Client: This site mixes exposed hydrophobic side chains with charged and amide groups, so a binder must cover the first without stranding the others away from water. How does an antibody Fv manage that on small ribosomal subunit protein uS10?

The target sequence: MSKLNIKVKGFDHSLVEQAAKKIYTVAKSAGAEKVSGPIPLPTKRDEVTILRSVHVNKKSREQFESRTHQRLVVITNPSAETQDKLNRLELPAGVDIQVKVK

The starting Fv: VH: QVQLVQSGAEVKKPGASVKVSCKASGYTFTLYPMHWVRQAPGQGLEWMGYISLLEGDTKYAQNFQDRVTMTRDTSISTAYMELSRLRSDDTAVYYCARLGSLGGSSSTRDYWGQGTTVTVSS VL: DIVMSQSPSSLSASVGDRVTITCKSSQSIYDIGLGSNDLAWYQQKPGKSPKLLIYWASSRASGVPDRFSGSGSGTDFTLTISSLQPEDFATYYCQQSYSGITFGQGTKLEIK

A model of the two together, with the target as the first chain:
């Protein structure tokens, strides 16, 4: 039994969900035996603090954060057609894809 | 980086079979199907089919359906194409290729082997 | 099978010229499921493997000079080389991947 683990990442929650659903739909339409997800993964948060002036008071600081949203799609026993269709899929700019075989 | 290295040139007689190998390196072999494309002398490109290197299932072009067999050996990252009942018009250069990449970036989306010349003559 | 018809079959041009090659499919190759026109353009020089130039009808592959551009949708597609260079003399193929794979018959671009 083999699996493709497809992790979709991005800063825009809507684009990540849209991309993950598209991957799911394309895999199902290509006849994949079993497709799981999109499964939410923990959001990665990066926080940056910027000092606006030379002050000893914490209230004068500004904090910024970025959030990386993640979704997982798992495809069990992906056929040649499933892999071919997925490799030709156009996804929105602003999403990143990581693919692993298990 | 990514390389597809094919077996050497072959000379065959009509009615024989030929088996061309394509060894892949520089990427996870099983993530992509392998395509086979041929080109007769002075002619255009002709797609023959593809094989899933993970599952082993195939899709063949109609013209080759009853003569072509595609296989793979994942332990040595190698794909094979066998064409049987050879005719003189099967004389061509045969290519393996990895086409596309998931996510569809501006990166190079394909890699081709160097080609294997198969000559069919009596 | 989807037939891909290229025009012209051959073309003579000089360095610096703008050239246009057309490709027509026998049916629409816009794939609603994939959200793309499943058309690519390849360059092939004698004795060499084909090289991808354009995918999704208009996206340049990595390392392809800006002088190459693709356009079109549905059934009608165009490859344009805006200012021809000596290394551009080659044969060009369009390719659909909507249903199986079919290549056009090729367009040979020769030096005048």

Consultant: We can compare mutations against a template, meaning the best design so far. All the structures and binding outcomes here are computed, and none is measured. Numbering runs sequentially along each chain and follows no antibody convention.

Client: What does heavy-chain Y50D do in CDR-H2?

Consultant: The modelled interface deteriorates sharply. The template's tyrosine rests against target Ala80 and Asp84, whereas the aspartate design has no reliable placement. Losing the ring and bringing a negative charge near Asp84 probably both hurt.

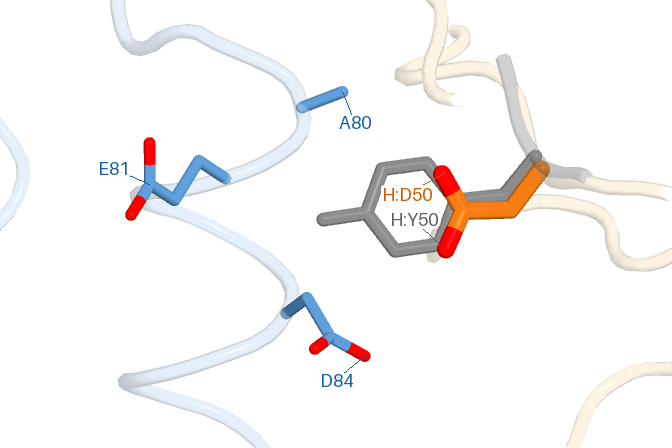
Heavy-chain Y50D overlaid on the template's pose near target Ala80, Glu81 and Asp84, with the old side chain gray, the new one orange and target residues blue. Throughout, dashed lines are the polar contacts of just the one model drawn; the discussion ignores those that don't recur across predictions.

Client: And light-chain G33L, in CDR-L1?

Consultant: Computed binding goes up, and this becomes the template. Glycine only grazes target Lys22 and Val26, while leucine lies against Thr25, Val26 and Ser29 along a target helix. The gain plausibly comes from covering surface that glycine has no side chain to reach.

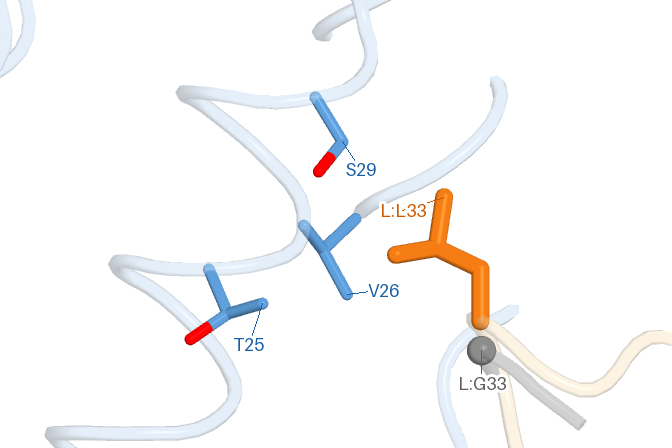
Light-chain G33L with target Thr25, Val26 and Ser29.

Client: How about heavy-chain S101A + light-chain L34Y?

Consultant: The pair scores below the template. In CDR-H3, alanine keeps serine's backbone hydrogen bond to target Asn87. In CDR-L1, tyrosine still contacts target Val26 and Leu89, but trades leucine's backbone bond to Lys22 for a bond to the Lys85 backbone. Light-chain Asp31 also loses its salt bridge to target Lys85, and heavy-chain His35 its bond to target Asp84. That casts suspicion on the tyrosine, though this design cannot separate the mutations.

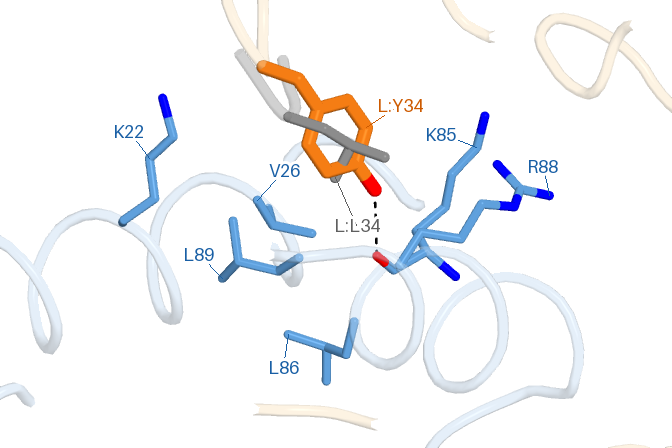
Light-chain L34Y with target Lys22, Val26, Lys85 and Leu89.

Client: What happens with light-chain I101Y, in CDR-L3?

Consultant: The modelled interface improves, so the mutation is carried forward. Isoleucine hardly reaches target Arg88; tyrosine hydrogen-bonds to it and to Asp84, against which it also packs. Arg88 gains a salt bridge from light-chain Asp38 and a backbone bond from light-chain Ser97, while heavy-chain Thr30 and His35 lose bonds to target Gln83 and Asp84, respectively. A polar group may suit this charged spot better than pure hydrocarbon.

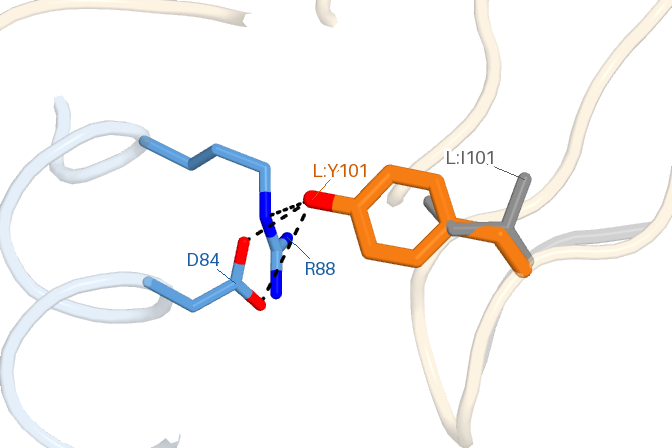
Light-chain I101Y with target Asp84 and Arg88.

Client: What about heavy-chain L54N + L102V?

Consultant: Computed binding goes down steeply. In CDR-H2, leucine's packing against target Ser2, Pro78 and Val101 gives way to an asparagine hydrogen bond to Ser2. In CDR-H3, valine retains a backbone bond to target Asn87 but loses the packing on Leu86, Asn87 and Val99, and heavy-chain Ser101 loses its bond to Asn87. Reduced hydrophobic contact is the likely cause, with neither mutation's share known.

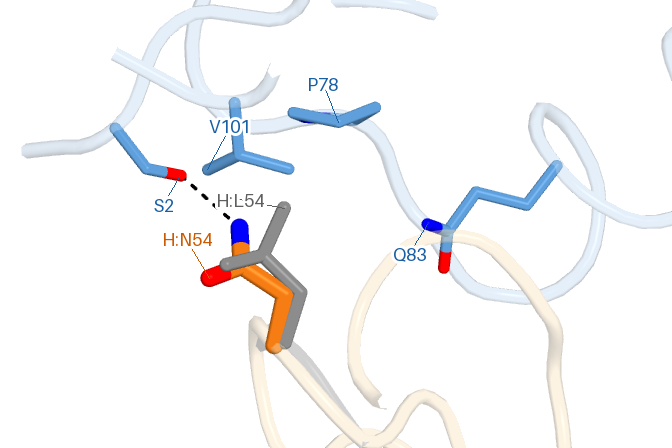
Heavy-chain L54N with target Ser2, Pro78, Gln83 and Val101.

Client: How does light-chain D31K fare?

Consultant: It scores far below the template. This CDR-L1 aspartate forms a salt bridge with target Lys85, and with lysine there the prediction settles on no dependable complex. An attraction has presumably become a repulsion between positive charges.

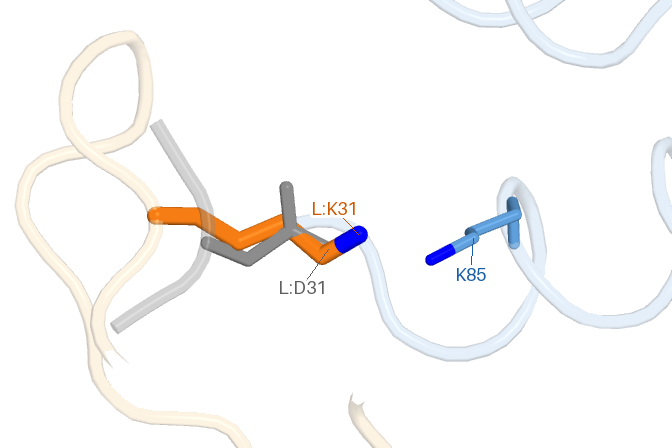
Light-chain D31K overlaid on the template's pose beside target Lys85.

Client: And heavy-chain L54F?

Consultant: The modelled interface deteriorates badly. Phenylalanine keeps leucine's contacts with target Ser2, Pro78 and Val101 and adds Lys3. Heavy-chain Glu55 loses its hydrogen bond to Ser2, while heavy-chain Thr30 regains its bond to target Gln83. The ring may fit awkwardly, but these contacts do not explain so large a drop.

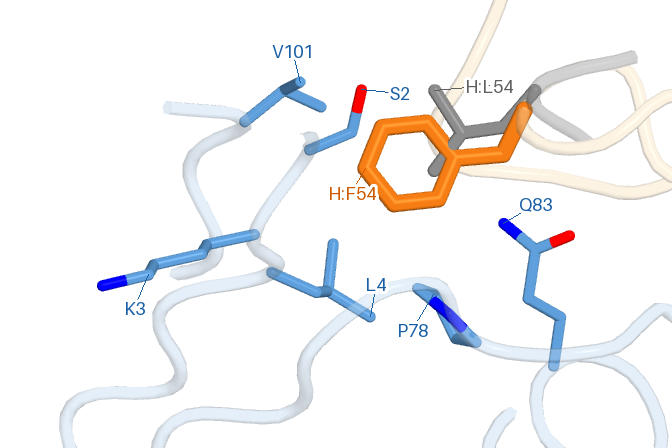
Heavy-chain L54F with target Ser2, Lys3, Pro78 and Val101.

Client: What does heavy-chain L31Q do in CDR-H1?

Consultant: Computed binding goes down by a wide margin. Leucine sits against Val101 on a target strand, and the glutamine design cannot be positioned with confidence. An amide probably pays to shed its water here without finding a polar partner in return.

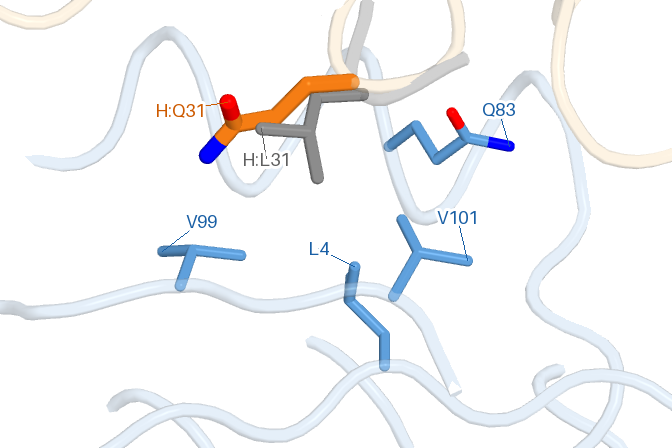
Heavy-chain L31Q overlaid on the template's pose near target Leu4, Gln83, Val99 and Val101.

Client: And heavy-chain D57Y, in CDR-H2?

Consultant: That design scores below the template. Aspartate touches target Ser79 and Ala80 and hydrogen-bonds to the Ala80 backbone; tyrosine keeps only the Ser79 contact. Other contacts shift too, but a short hydrogen-bond acceptor seems better suited to the start of a helix, where backbone NH groups lie exposed.

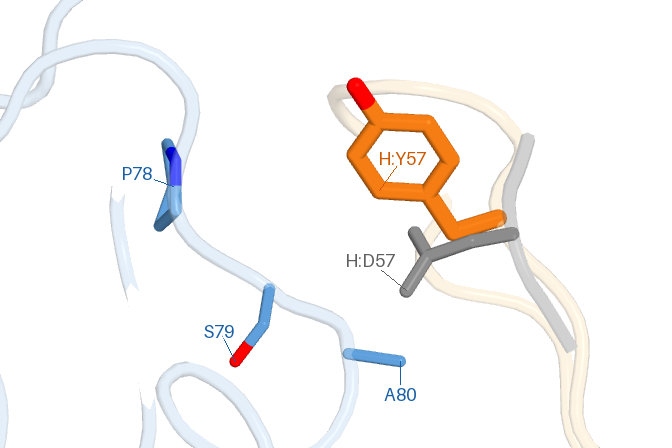
Heavy-chain D57Y with target Pro78, Ser79 and Ala80.

Client: What comes of heavy-chain L102I?

Consultant: Computed binding is essentially unchanged, and leucine stays. Isoleucine gives up leucine's packing and backbone bond with target Asn87 but still meets Leu86 and Val99. Covering that hydrophobic patch may matter more than the exact branching of the side chain.

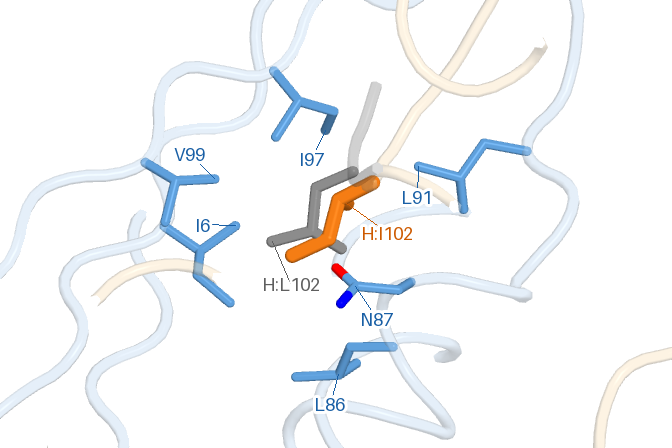
Heavy-chain L102I with target Leu86, Asn87 and Val99.

Client: How about light-chain S97D, in CDR-L3?

Consultant: The modelled interface deteriorates. Both residues pack against target Arg88 and bond to it through their backbone, and aspartate turns serine's side-chain hydrogen bond into a salt bridge. The contacts alone do not account for the loss. Perhaps burying another carboxylate costs too much when light-chain Asp38 already pairs with that arginine.

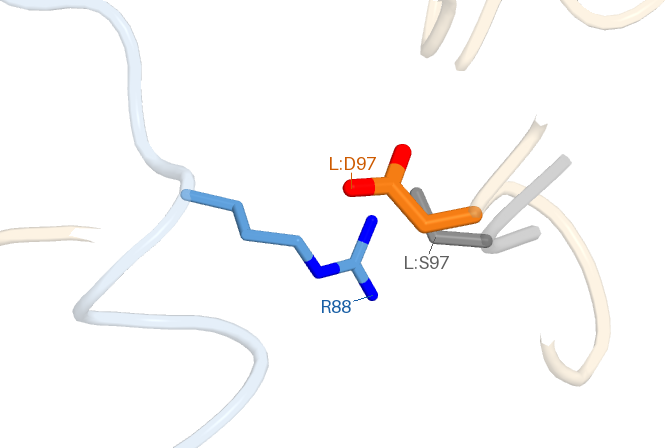
Light-chain S97D with target Arg88.

Client: What does heavy-chain S101A do alone?

Consultant: It scores about level with the template, which keeps serine. The hydrogen bond to target Asn87 runs from backbone to backbone, so it survives removal of the hydroxyl. This points to light-chain L34Y as the liability in the earlier pair, although the template has changed since.

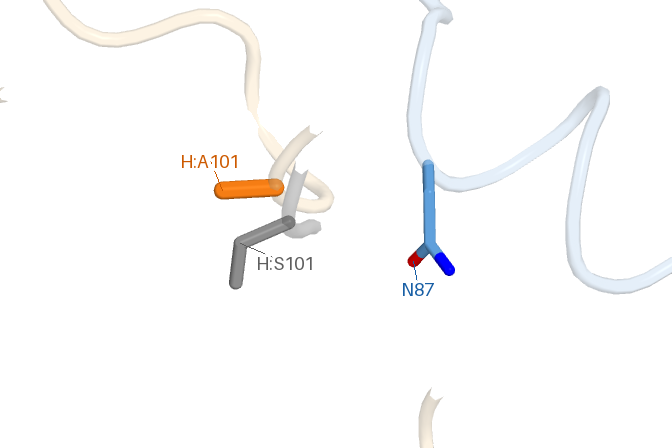
Heavy-chain S101A with target Asn87.

Client: And the same substitution in CDR-H2, heavy-chain S52A?

Consultant: Here computed binding goes down. Alanine still touches target Ala80 but cannot make serine's hydrogen bond to Gln83. Heavy-chain Pro33 and Asp57 also lose packing on target Asp84 and Ser79, respectively, although CDR-H1 gains backbone bonds. This hydroxyl engages the target directly, which may be why it is missed.

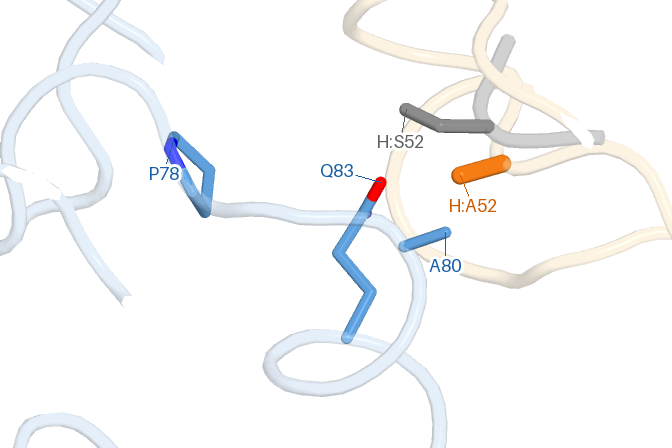
Heavy-chain S52A with target Pro78, Ala80 and Gln83.

Client: What about heavy-chain E55S + light-chain Y98L?

Consultant: This design scores above the template and replaces it. In CDR-H2, serine keeps glutamate's packing on target Asn77 and Pro78, and hydrogen-bonds to the Pro78 backbone instead of Ser2. In CDR-L3, tyrosine merely brushes target Lys85, whereas leucine bonds to it through its own backbone. The backbones of heavy-chain Thr30 and Leu31 also gain bonds to target Gln83, and that of heavy-chain Leu54 to Ser2. The smaller side chains may let the loops settle better, but neither mutation can be credited alone.

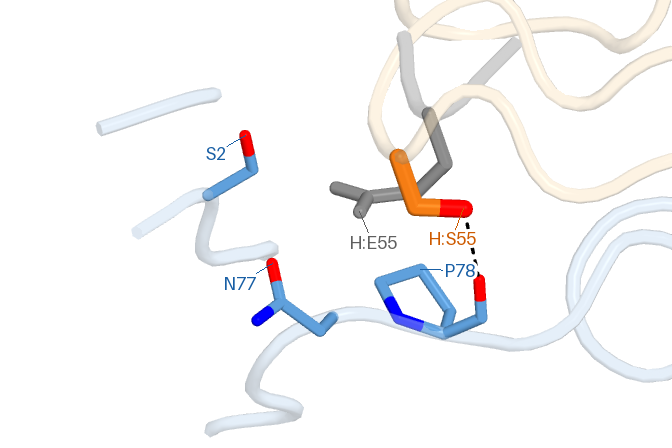
Heavy-chain E55S with target Ser2, Asn77 and Pro78.

Client: How does light-chain Y101Q compare?

Consultant: The modelled interface holds about steady, and tyrosine is retained. Glutamine loses tyrosine's hydrogen bonds to target Asp84 and Arg88 and only skims Asp84. However, heavy-chain His35 regains its bond to Asp84, and light-chain Leu33 picks up target Lys85. These may compensate, so the tyrosine's particular bonds look replaceable.

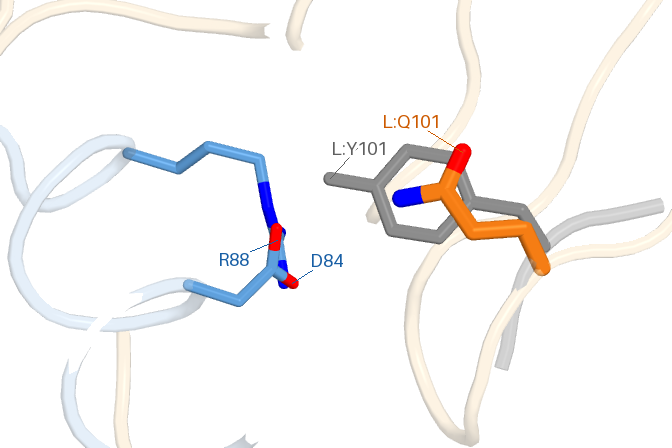
Light-chain Y101Q with target Asp84 and Arg88.

Client: And heavy-chain L102F?

Consultant: There is no clear change in computed binding, so the template stands. Like leucine, phenylalanine contacts target Leu86, Ile97 and Val99 and makes a backbone bond to Asn87. It adds Ile6 and drops the packing on Asn87. This patch apparently has room for a ring without rewarding it.

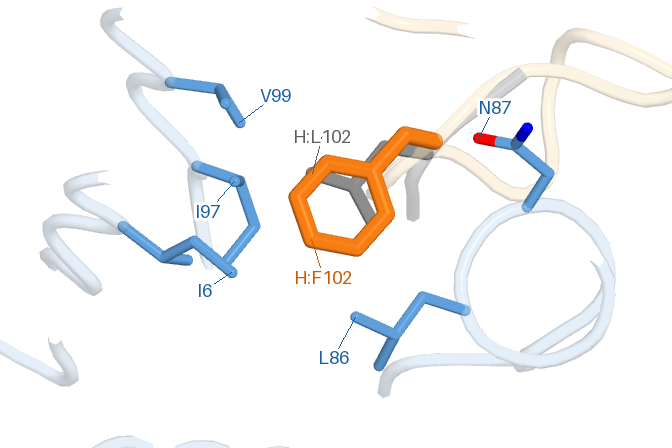
Heavy-chain L102F with target Ile6, Leu86, Asn87, Ile97 and Val99.

Client: What does light-chain D38G do in CDR-L1?

Consultant: It scores much the same as the template and is not carried forward. Aspartate's salt bridge to target Arg88 disappears, glycine makes no lasting contact, and light-chain Leu98 loses its bond to target Lys85. The contacts leave this tolerance unexplained, though a salt bridge can cost as much in lost hydration as it returns.

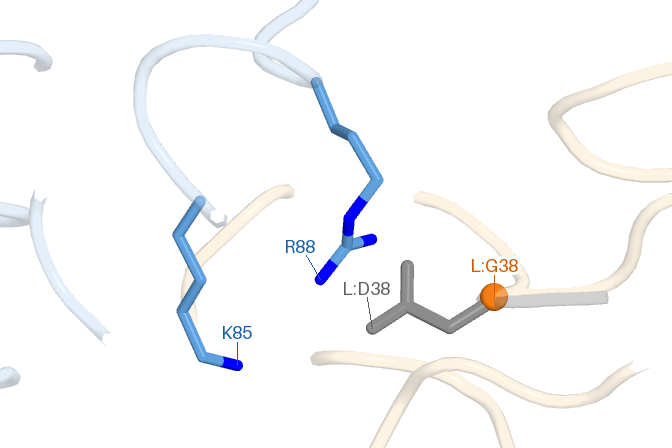
Light-chain D38G with target Lys85 and Arg88.

Client: Which design is best overall?

Consultant: The one combining heavy-chain E55S with light-chain G33L + Y98L + I101Y. It scores far above the starting Fv, and its interface is predicted with confidence.

Its sequence: VH: QVQLVQSGAEVKKPGASVKVSCKASGYTFTLYPMHWVRQAPGQGLEWMGYISLLSGDTKYAQNFQDRVTMTRDTSISTAYMELSRLRSDDTAVYYCARLGSLGGSSSTRDYWGQGTTVTVSS VL: DIVMSQSPSSLSASVGDRVTITCKSSQSIYDILLGSNDLAWYQQKPGKSPKLLIYWASSRASGVPDRFSGSGSGTDFTLTISSLQPEDFATYYCQQSLSGYTFGQGTKLEIK

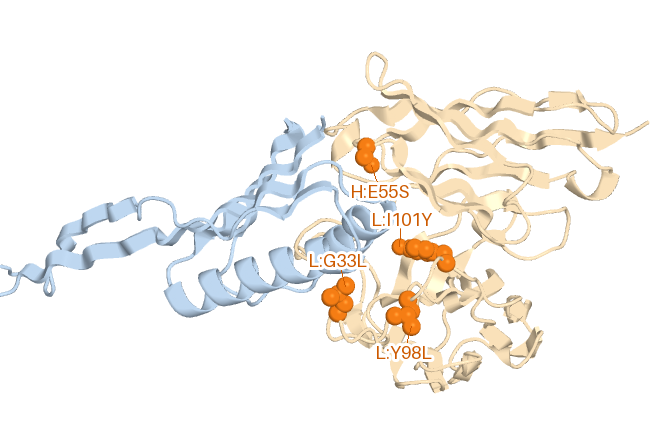
The whole final complex, with the target pale blue, the binder pale orange and side chains that differ from the start as orange spheres.

Client: So what does this target want from a binder?

Consultant: The predictions favor well-fitted hydrophobic side chains over its nonpolar patches. Heavy-chain Leu31 and Leu54 cover the area around target Val101, and light-chain Leu33 and Leu34 lie near target Val26 and Leu89. Heavy-chain position 102 accepts leucine, isoleucine or phenylalanine against target Leu86 and Val99.

Along the target helix from Ala80 to Arg88, they favor specific partners: the heavy-chain Tyr50 ring over Ala80 and Asp84, heavy-chain Asp57 at the helix start, the heavy-chain Ser52 hydroxyl at Gln83, and light-chain Asp31 opposite Lys85. Tyrosine or glutamine serves at light-chain position 101, and heavy-chain Ser55 with light-chain Leu98 is favored as a pair.

They argue against a positive charge facing target Lys85, aspartate at heavy-chain 50 or light-chain 97, glutamine at heavy-chain 31, and aromatic rings at heavy-chain 54 and 57 and probably light-chain 34. At this site, an added contact or salt bridge does not by itself raise computed binding.